Researcher: Which surface of the nucleoid-associated protein Lsr2 does this nanobody cover?

The target is: MATVTRYEITDDIDGKPLDVDDLNVVDWSWRGVDYQFDTSTANLQRIESGRVPVSTLLTRSRRKGGRRQATTRRARSTAGVDTKQVREWARENGHDVSDRGRLPDHVVDAYLAR

The starting binder is: QVQLVESGGGLVQPGGSLRLSCAASGFDFEDHNMNWVRQPPGKGLEWVSGIDGYGDNQTYADSVEGRFTIIRDNDKKMVYLQMTSLKTEDTAVYYCARESIYILGLRLYVTMVEGQGTQVTVSS

Predicted complex (target, then binder):
């Protein structure tokens, strides 16, 4: 009888066993650092519906290689954007942006969604 | 339109207490994680505490754990920060921040919206 080896994969978000058939490997970035975690489809839905905060995602993620950046997060009830930080982020994440002029809307949207 | 209005800041002596409030409007409040961040004088923003949409999970920076408590009230669309045992290094402008998390394919995106802030000053 051949030996059957089972791999147990742990869901990074809740620490429970993760079915390999429901494995999602998720990439994300936060303040210039790239992260990755493994989780179930159910947990992806929990994350999007505000049931898992970013602080937990940071704790449960593994860091990928990359450069750390100090960022000033600017937000208000009437929105404003720090264009210097947006250009710096865009270059680090492979977006083609000019050194001057108005930032493309898709770049600003990607930055805000980072 | 998203609005976050912080209040409850003030001048307090070391060892004192304050309760900050944040009134939220213009979005589906319980679908968003909420945070407190602060900006000490002459420094960048520093994350303080976070709470998930239903209030089941609270997280704290090491520097405030055991002294600060984050609370949310989804019926009133309010976030609170109960601060005790205040220290001079807690002096900062405190901002309430809404998180949005969006997943497209296998990439996750985060955005933050912050209010105008409330000043907390801890001094002898």
């Amino acid at each position: 009888m051949a030996t059957v080896t089972r791999y147990e994969i742990t869901d990074d978000i809740d620490g429970k066993p993760l079915d390999v058939d429901d494995l999602n490997v998720v990439d994300w970035s936060w303040r210039g650092v790239d992260y990755q975690f493994d989780t179930s489809t159910a947990n992806l839905q929990r994350i999007e519906s505000g049931r898992v905060p970013v602080s937990t995602l940071l704790t449960r993620s593994r860091r990928k290689g990359g450069r750390r950046q100090a960022t000033t997060r600017r937000a208000r009830s009437t929105a404003g954007v720090d264009t210097k930080q947006v250009r710096e982020w865009a270059r680090e994440n492979g977006h083609d942006v000019s050194d001057r002029g108005r930032l493309p809307d898709h770049v600003v949207d990607a930055y805000l969604a980072r | 339109q998203v609005q976050l209005v912080e209040s409850g800041g003030g001048l307090v002596q070391p060892g004192g207490s304050l309760r900050l409030s944040c009134a939220a409007s213009g979005f589906d409040f319980e679908d968003h994680n909420m945070n407190w961040v602060r900006q000490p004088p002459g420094k960048g923003l520093e994350w303080v505490s976070g709470i998930d949409g239903y209030g089941d999970n609270q997280t704290y920076a090491d520097s405030v754990e055991g002294r600060f408590t984050i609370i949310r009230d989804n019926d009133k669309k309010m976030v609170y920060l109960q601060m005790t045992s205040l220290k001079t290094e807690d002096t900062a402008v405190y901002y309430c921040a809404r998180e949005s998390i969006y997943i497209l394919g296998l990439r996750l995106y985060v955005t933050m919206v912050e209010g105008q802030g409330t000043q907390v000053t801890v001094s002898s």

Modeller: It covers a target strand from N24 to W30, nearby F37, and the stretch from L44 to L57, where the loop G50 to P53 joins two helices. Numbering is sequential along each chain, with no antibody scheme. All structures and binding outcomes here are computed, with no affinity measurements behind them.

Researcher: Binder D52 rests against target R51 and P53. Can a mutant with D to Y at position 52 out-bind the starting design?

Modeller: No, it is predicted to fall far short. No reliable pose emerges, but an aromatic ring may be too bulky beside this target loop.

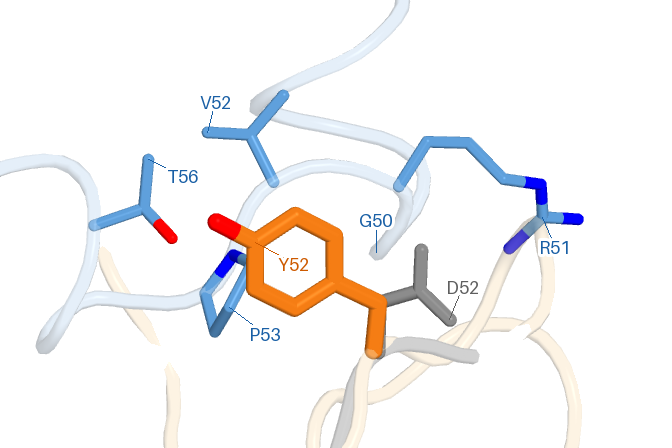
D to Y at position 52, overlaid on the earlier pose, with the old side chain gray, the new one orange and target residues, including R51 and P53, blue. Each close-up shows one of several predicted models, with close polar atoms joined by dashes; some don't hold up in repeat predictions, and the text doesn't count them.

Researcher: Next door, binder G53 forms a backbone hydrogen bond with target G50. In which direction do D to R at position 52 and G to A at position 53 together push binding?

Modeller: Steeply downward, the prediction says, and the pose is uncertain. Arginine might crowd the loop and repel target R51, though neither replacement can be blamed alone.

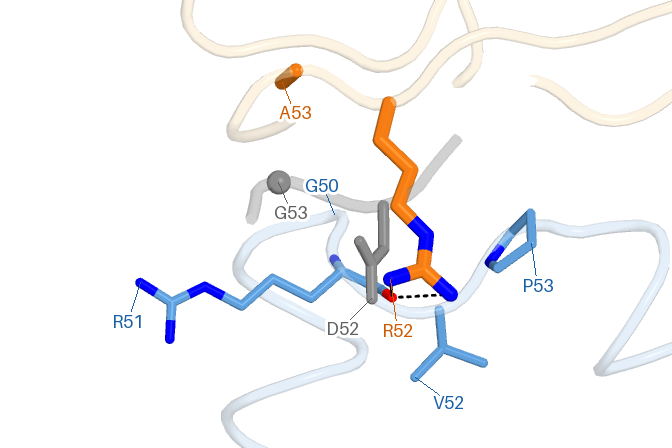
D to R at position 52 and G to A at position 53, beside target G50 to P53.

Researcher: Binder D31 makes a salt bridge with target R51, while Y102 grazes target E48. Could D to S at position 31 plus Y to T at position 102 give a tighter hold?

Modeller: Yes, a tighter predicted hold, making this mutant the incumbent, the design that further replacements build on. The pose shifts: S31 bonds backbone to backbone with target G50, binder T102 and Y109 meet target L112, and binder L104 reaches target V86. Binder W47, R107 and M112 lose contacts. The new fit presumably outweighs the losses, but the credit cannot be divided between the replacements.

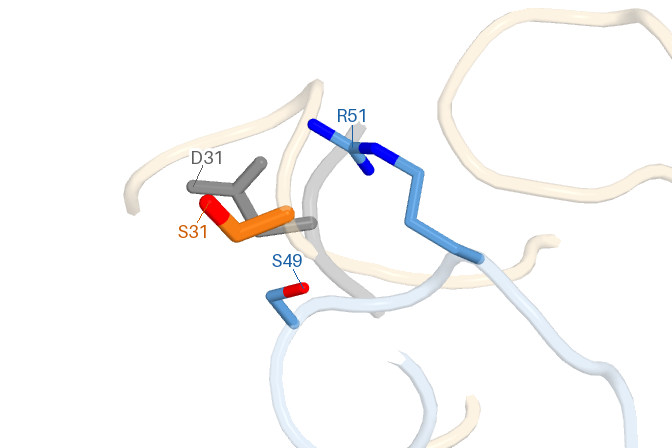
D to S at position 31, with target S49 and R51.

Researcher: Binder I103 nestles against target L44, I47 and E48, and its backbone bonds to E48. True or false: with I to A at position 103, the mutant and the incumbent bind about equally?

Modeller: False; modelled binding is far worse. A103 touches only target E48, and contacts gained elsewhere do not compensate. A methyl group is probably too small to cover this helix's hydrophobic face.

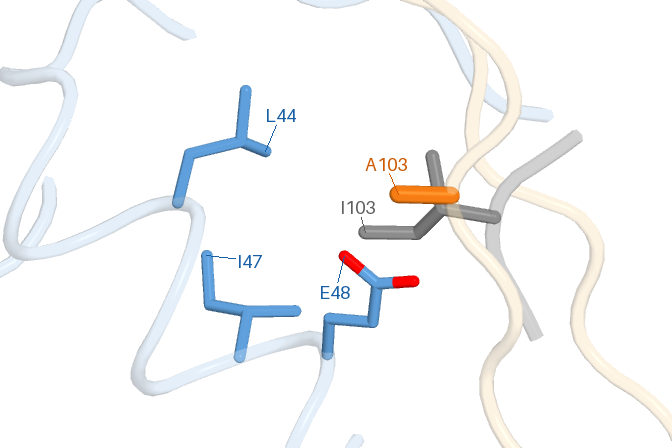
I to A at position 103, with target L44, I47 and E48.

Researcher: Binder N33 touches target G50 and P53 and hydrogen-bonds to the backbone of V52. Does N to D at position 33 help or hurt?

Modeller: It hurts predicted binding badly. D33 only brushes target P53 to S55, the pose moves, and binder G53 and E99 lose their bonds to the target backbone. A negative charge is probably costly to bury near backbone carbonyls.

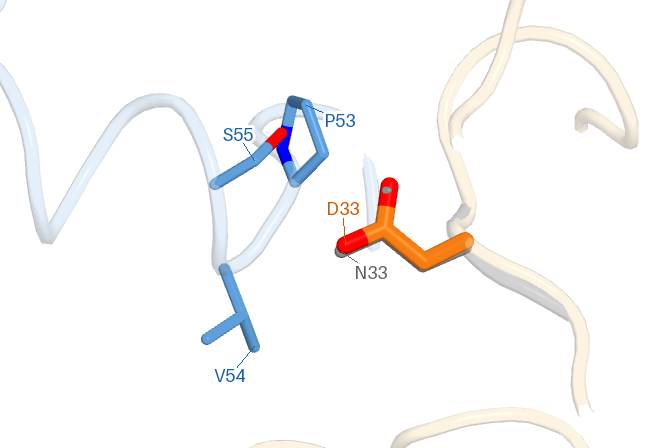
N to D at position 33, with the old binder overlaid on the new pose beside target P53, V54 and S55.

Researcher: Binder L108 pairs its backbone with target D27 and sits against W28, F37 and L57. What would you anticipate from L to Y at position 108?

Modeller: A large decline in computed binding, with no trustworthy pose. That hydrophobic pocket likely cannot accommodate a larger ring tipped with a hydroxyl.

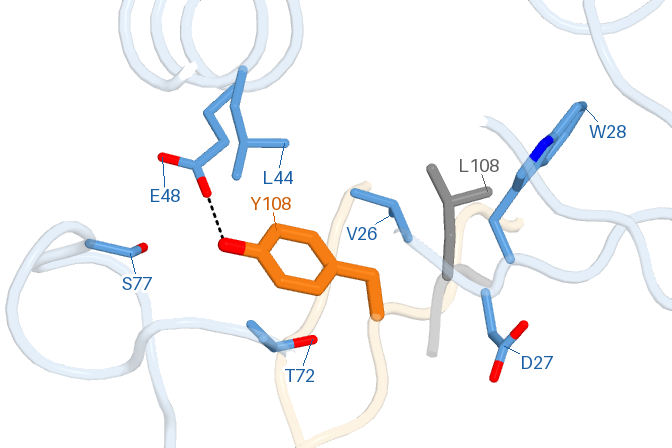
L to Y at position 108, with target V26, D27 and W28.

Researcher: Binder L106 also pairs its backbone with target D27. Can L to N at position 106 out-bind the incumbent?

Modeller: No, it falls short in the prediction. The backbone bond survives, while binder R107 gains a bond to target S29 and binder I103 loses target I47. Leucine may suit this strand's surroundings better in this design.

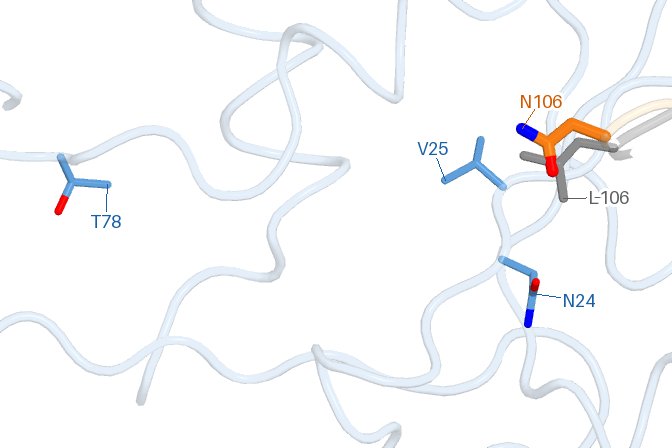
L to N at position 106, with target N24, V25 and T78.

Researcher: Binder G105 only skims target V81. Which way does G to E at position 105 push binding?

Modeller: Upward, as modelled, and this mutant becomes the incumbent. E105 hardly reaches target T83, though binder L106 gains target S77. The glutamate's own contacts explain little; replacing a flexible glycine may steady the binder's loop.

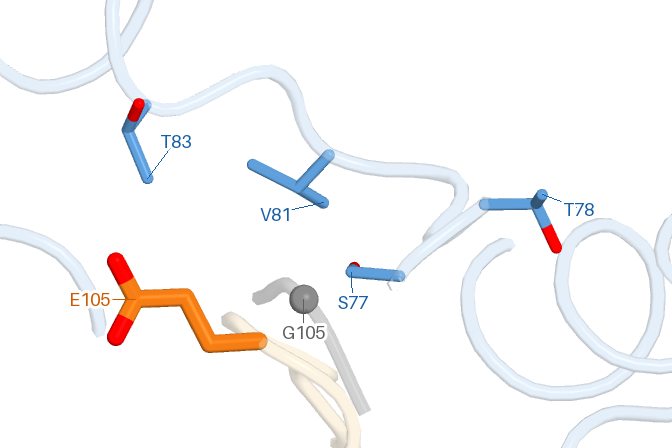
G to E at position 105, with target S77, V81 and T83.

Researcher: Binder L106 now lies against target N24 and S77 besides bonding to D27. Could L to N at position 106 tighten the hold in this setting?

Modeller: No, the expected hold is looser. N106 keeps the backbone bond but gives up both packing contacts, which probably costs more than binder L104 gains by touching target T83.

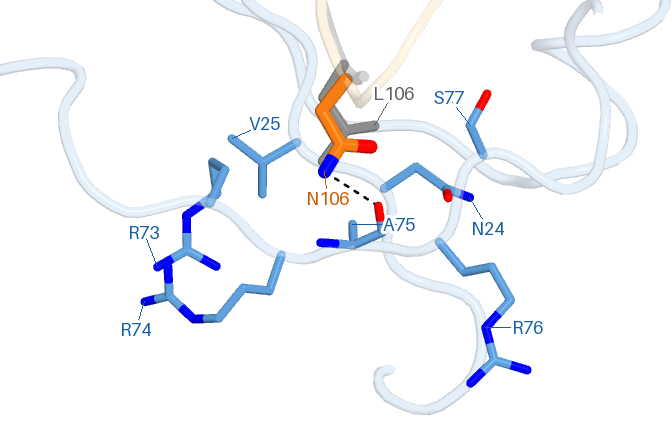
L to N at position 106, with target N24, V25 and R73 to S77.

Researcher: Binder Y54 leans on target R51 and hydrogen-bonds to it. Suppose I claim that Y to D at position 54 leaves binding about equal. True or false?

Modeller: False; the mutant is predicted to bind worse. D54 still touches target R51 and forms a salt bridge with it, while binder T59 loses its packing against target S55. A broad ring may serve this arginine better than a charge that must shed water to pair.

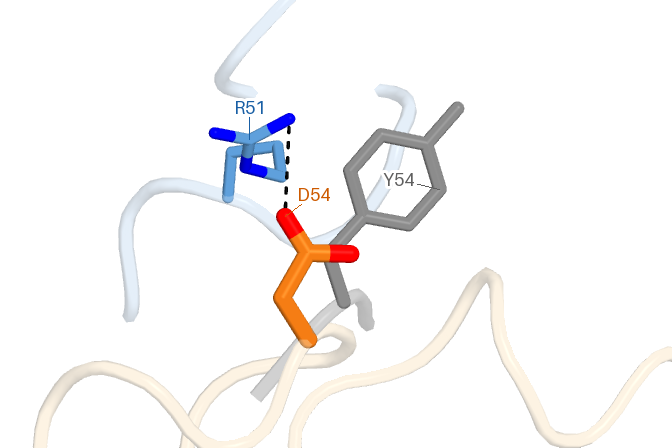
Y to D at position 54, with target R51.

Researcher: Binder E99 touches target V54 and bonds to its backbone, and L106 still contacts target N24, D27 and S77. Does E to R at position 99 with L to H at position 106 help or hurt?

Modeller: It hurts greatly in the prediction, leaving no dependable pose. Arginine's side chain cannot accept a backbone hydrogen bond as glutamate's can, a plausible cause, though the histidine may contribute.

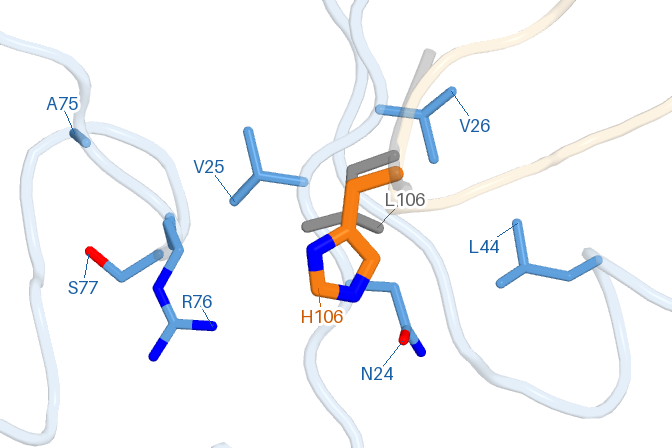
L to H at position 106, with target N24, V25, V26 and S77.

Researcher: Binder G53 retains its backbone bond to target G50. What would you expect from G to S at position 53 alone?

Modeller: A decline in modelled binding. S53 keeps that bond and adds others to the backbone of target S49 and G50, so its local contacts do not explain the result. Elsewhere, binder S100 and T102 gain contacts while L106 and Y109 lose some, suggesting a costly adjustment in this incumbent.

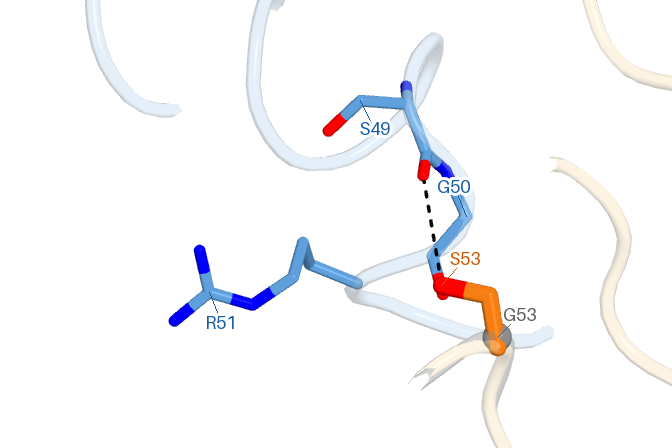
G to S at position 53, with target S49, G50 and R51.

Researcher: Binder N33 still touches target G50 and P53 and bonds to V52. Can N to A at position 33 out-bind the incumbent?

Modeller: Yes, it is predicted to, and it becomes the incumbent. A33 touches only target P53, and binder L106 loses target S77. Despite the lost hydrogen bond, a small nonpolar group may be easier to bury against proline than asparagine or charged aspartate.

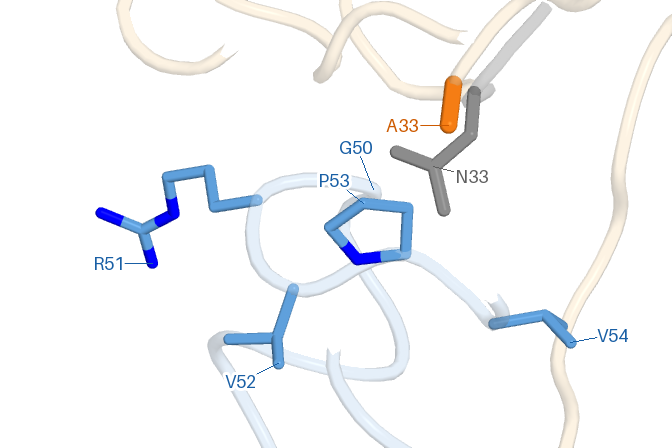
N to A at position 33, with target G50 to V54.

Researcher: With A33 in place, binder G53 bonds to target G50, and L106 contacts target N24 and D27. Where do G to S at position 53 and L to N at position 106 together push binding?

Modeller: Nowhere; predicted binding stays put, and so does the incumbent. S53 bonds to the backbone of target S49, G50 and R51, while binder S31 loses its bond to G50. N106 keeps target D27 and touches V25. Each replacement was unfavorable alone in earlier designs, so their effects apparently depend on context.

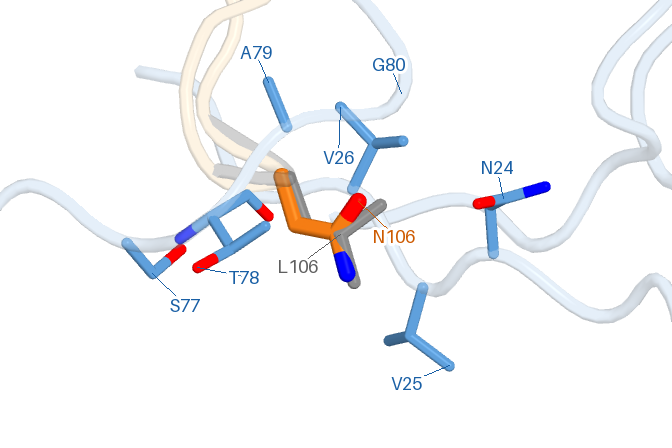
L to N at position 106, with target N24, V25 and V26.

Researcher: Neither N57 nor E105 in the binder now has a lasting target contact. Could N to G at position 57 with E to R at position 105 give a tighter hold?

Modeller: No, the computed hold stays similar, and the incumbent remains. Neither new residue engages the target steadily. Tolerance of this charge reversal suggests that the earlier gain at position 105 does not depend on negative charge.

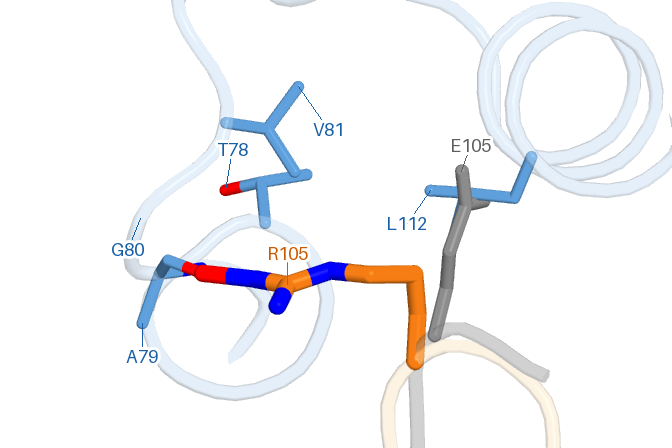
E to R at position 105, with the old binder overlaid on the new pose near target T78 to V81 and L112.

Researcher: Binder E99 meets target P53 and V54 and bonds to the latter's backbone, while binder I101 rests on target I47 and V54. True or false: E to V at position 99 with I to V at position 101 leaves binding about equal?

Modeller: False; the mutant is predicted to bind far worse, and no convincing pose emerges. Valine's side chain cannot make glutamate's hydrogen bond, and it covers less surface than isoleucine. Either loss, or both, could be responsible.

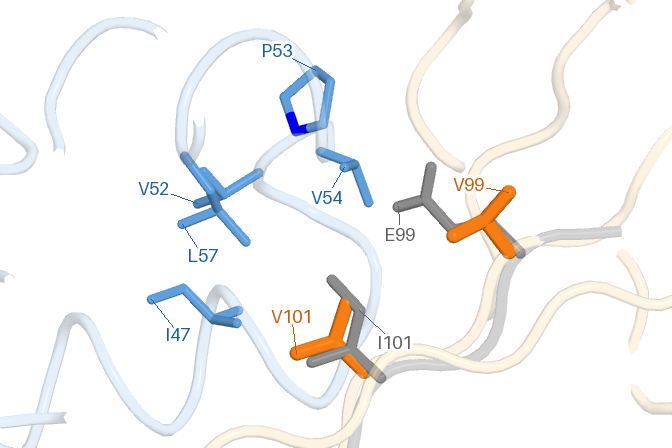
I to V at position 101 and E to V at position 99, with target I47, P53 and V54.

Researcher: Which design is best overall?

Modeller: The one carrying D to S at position 31, N to A at position 33, Y to T at position 102 and G to E at position 105. It is predicted to bind far better than the start, with a confidently modelled interface.

Its sequence is: QVQLVESGGGLVQPGGSLRLSCAASGFDFESHAMNWVRQPPGKGLEWVSGIDGYGDNQTYADSVEGRFTIIRDNDKKMVYLQMTSLKTEDTAVYYCARESITILELRLYVTMVEGQGTQVTVSS

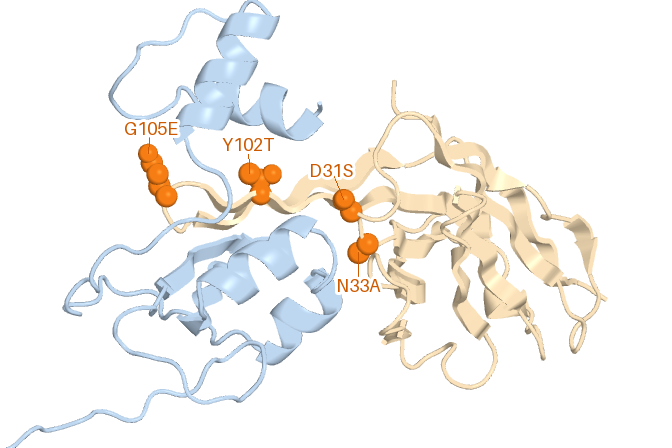
The whole final complex, with the target pale blue, the binder pale orange and side chains that differ from the start as orange spheres.

Researcher: What does this target want from a binder?

Modeller: The predictions favor aliphatic side chains on its hydrophobic surface: binder I103 on target L44 and I47, and binder L108 among target V26, W28, F37 and L57, supported by binder I101 and V110. The backbones of binder L106 and L108 pair with target D27.

Around the target loop, they favor a binder with small A33 and G53, compact acidic D52, aromatic Y54 against target R51, and E99 accepting a bond from the backbone of target V54. Binder S31 and T102 are favored as a pair, and glutamate over glycine at 105. They argue against bulk at binder position 52, tyrosine at 108, shrinking 103, and aspartate at 33 or 54.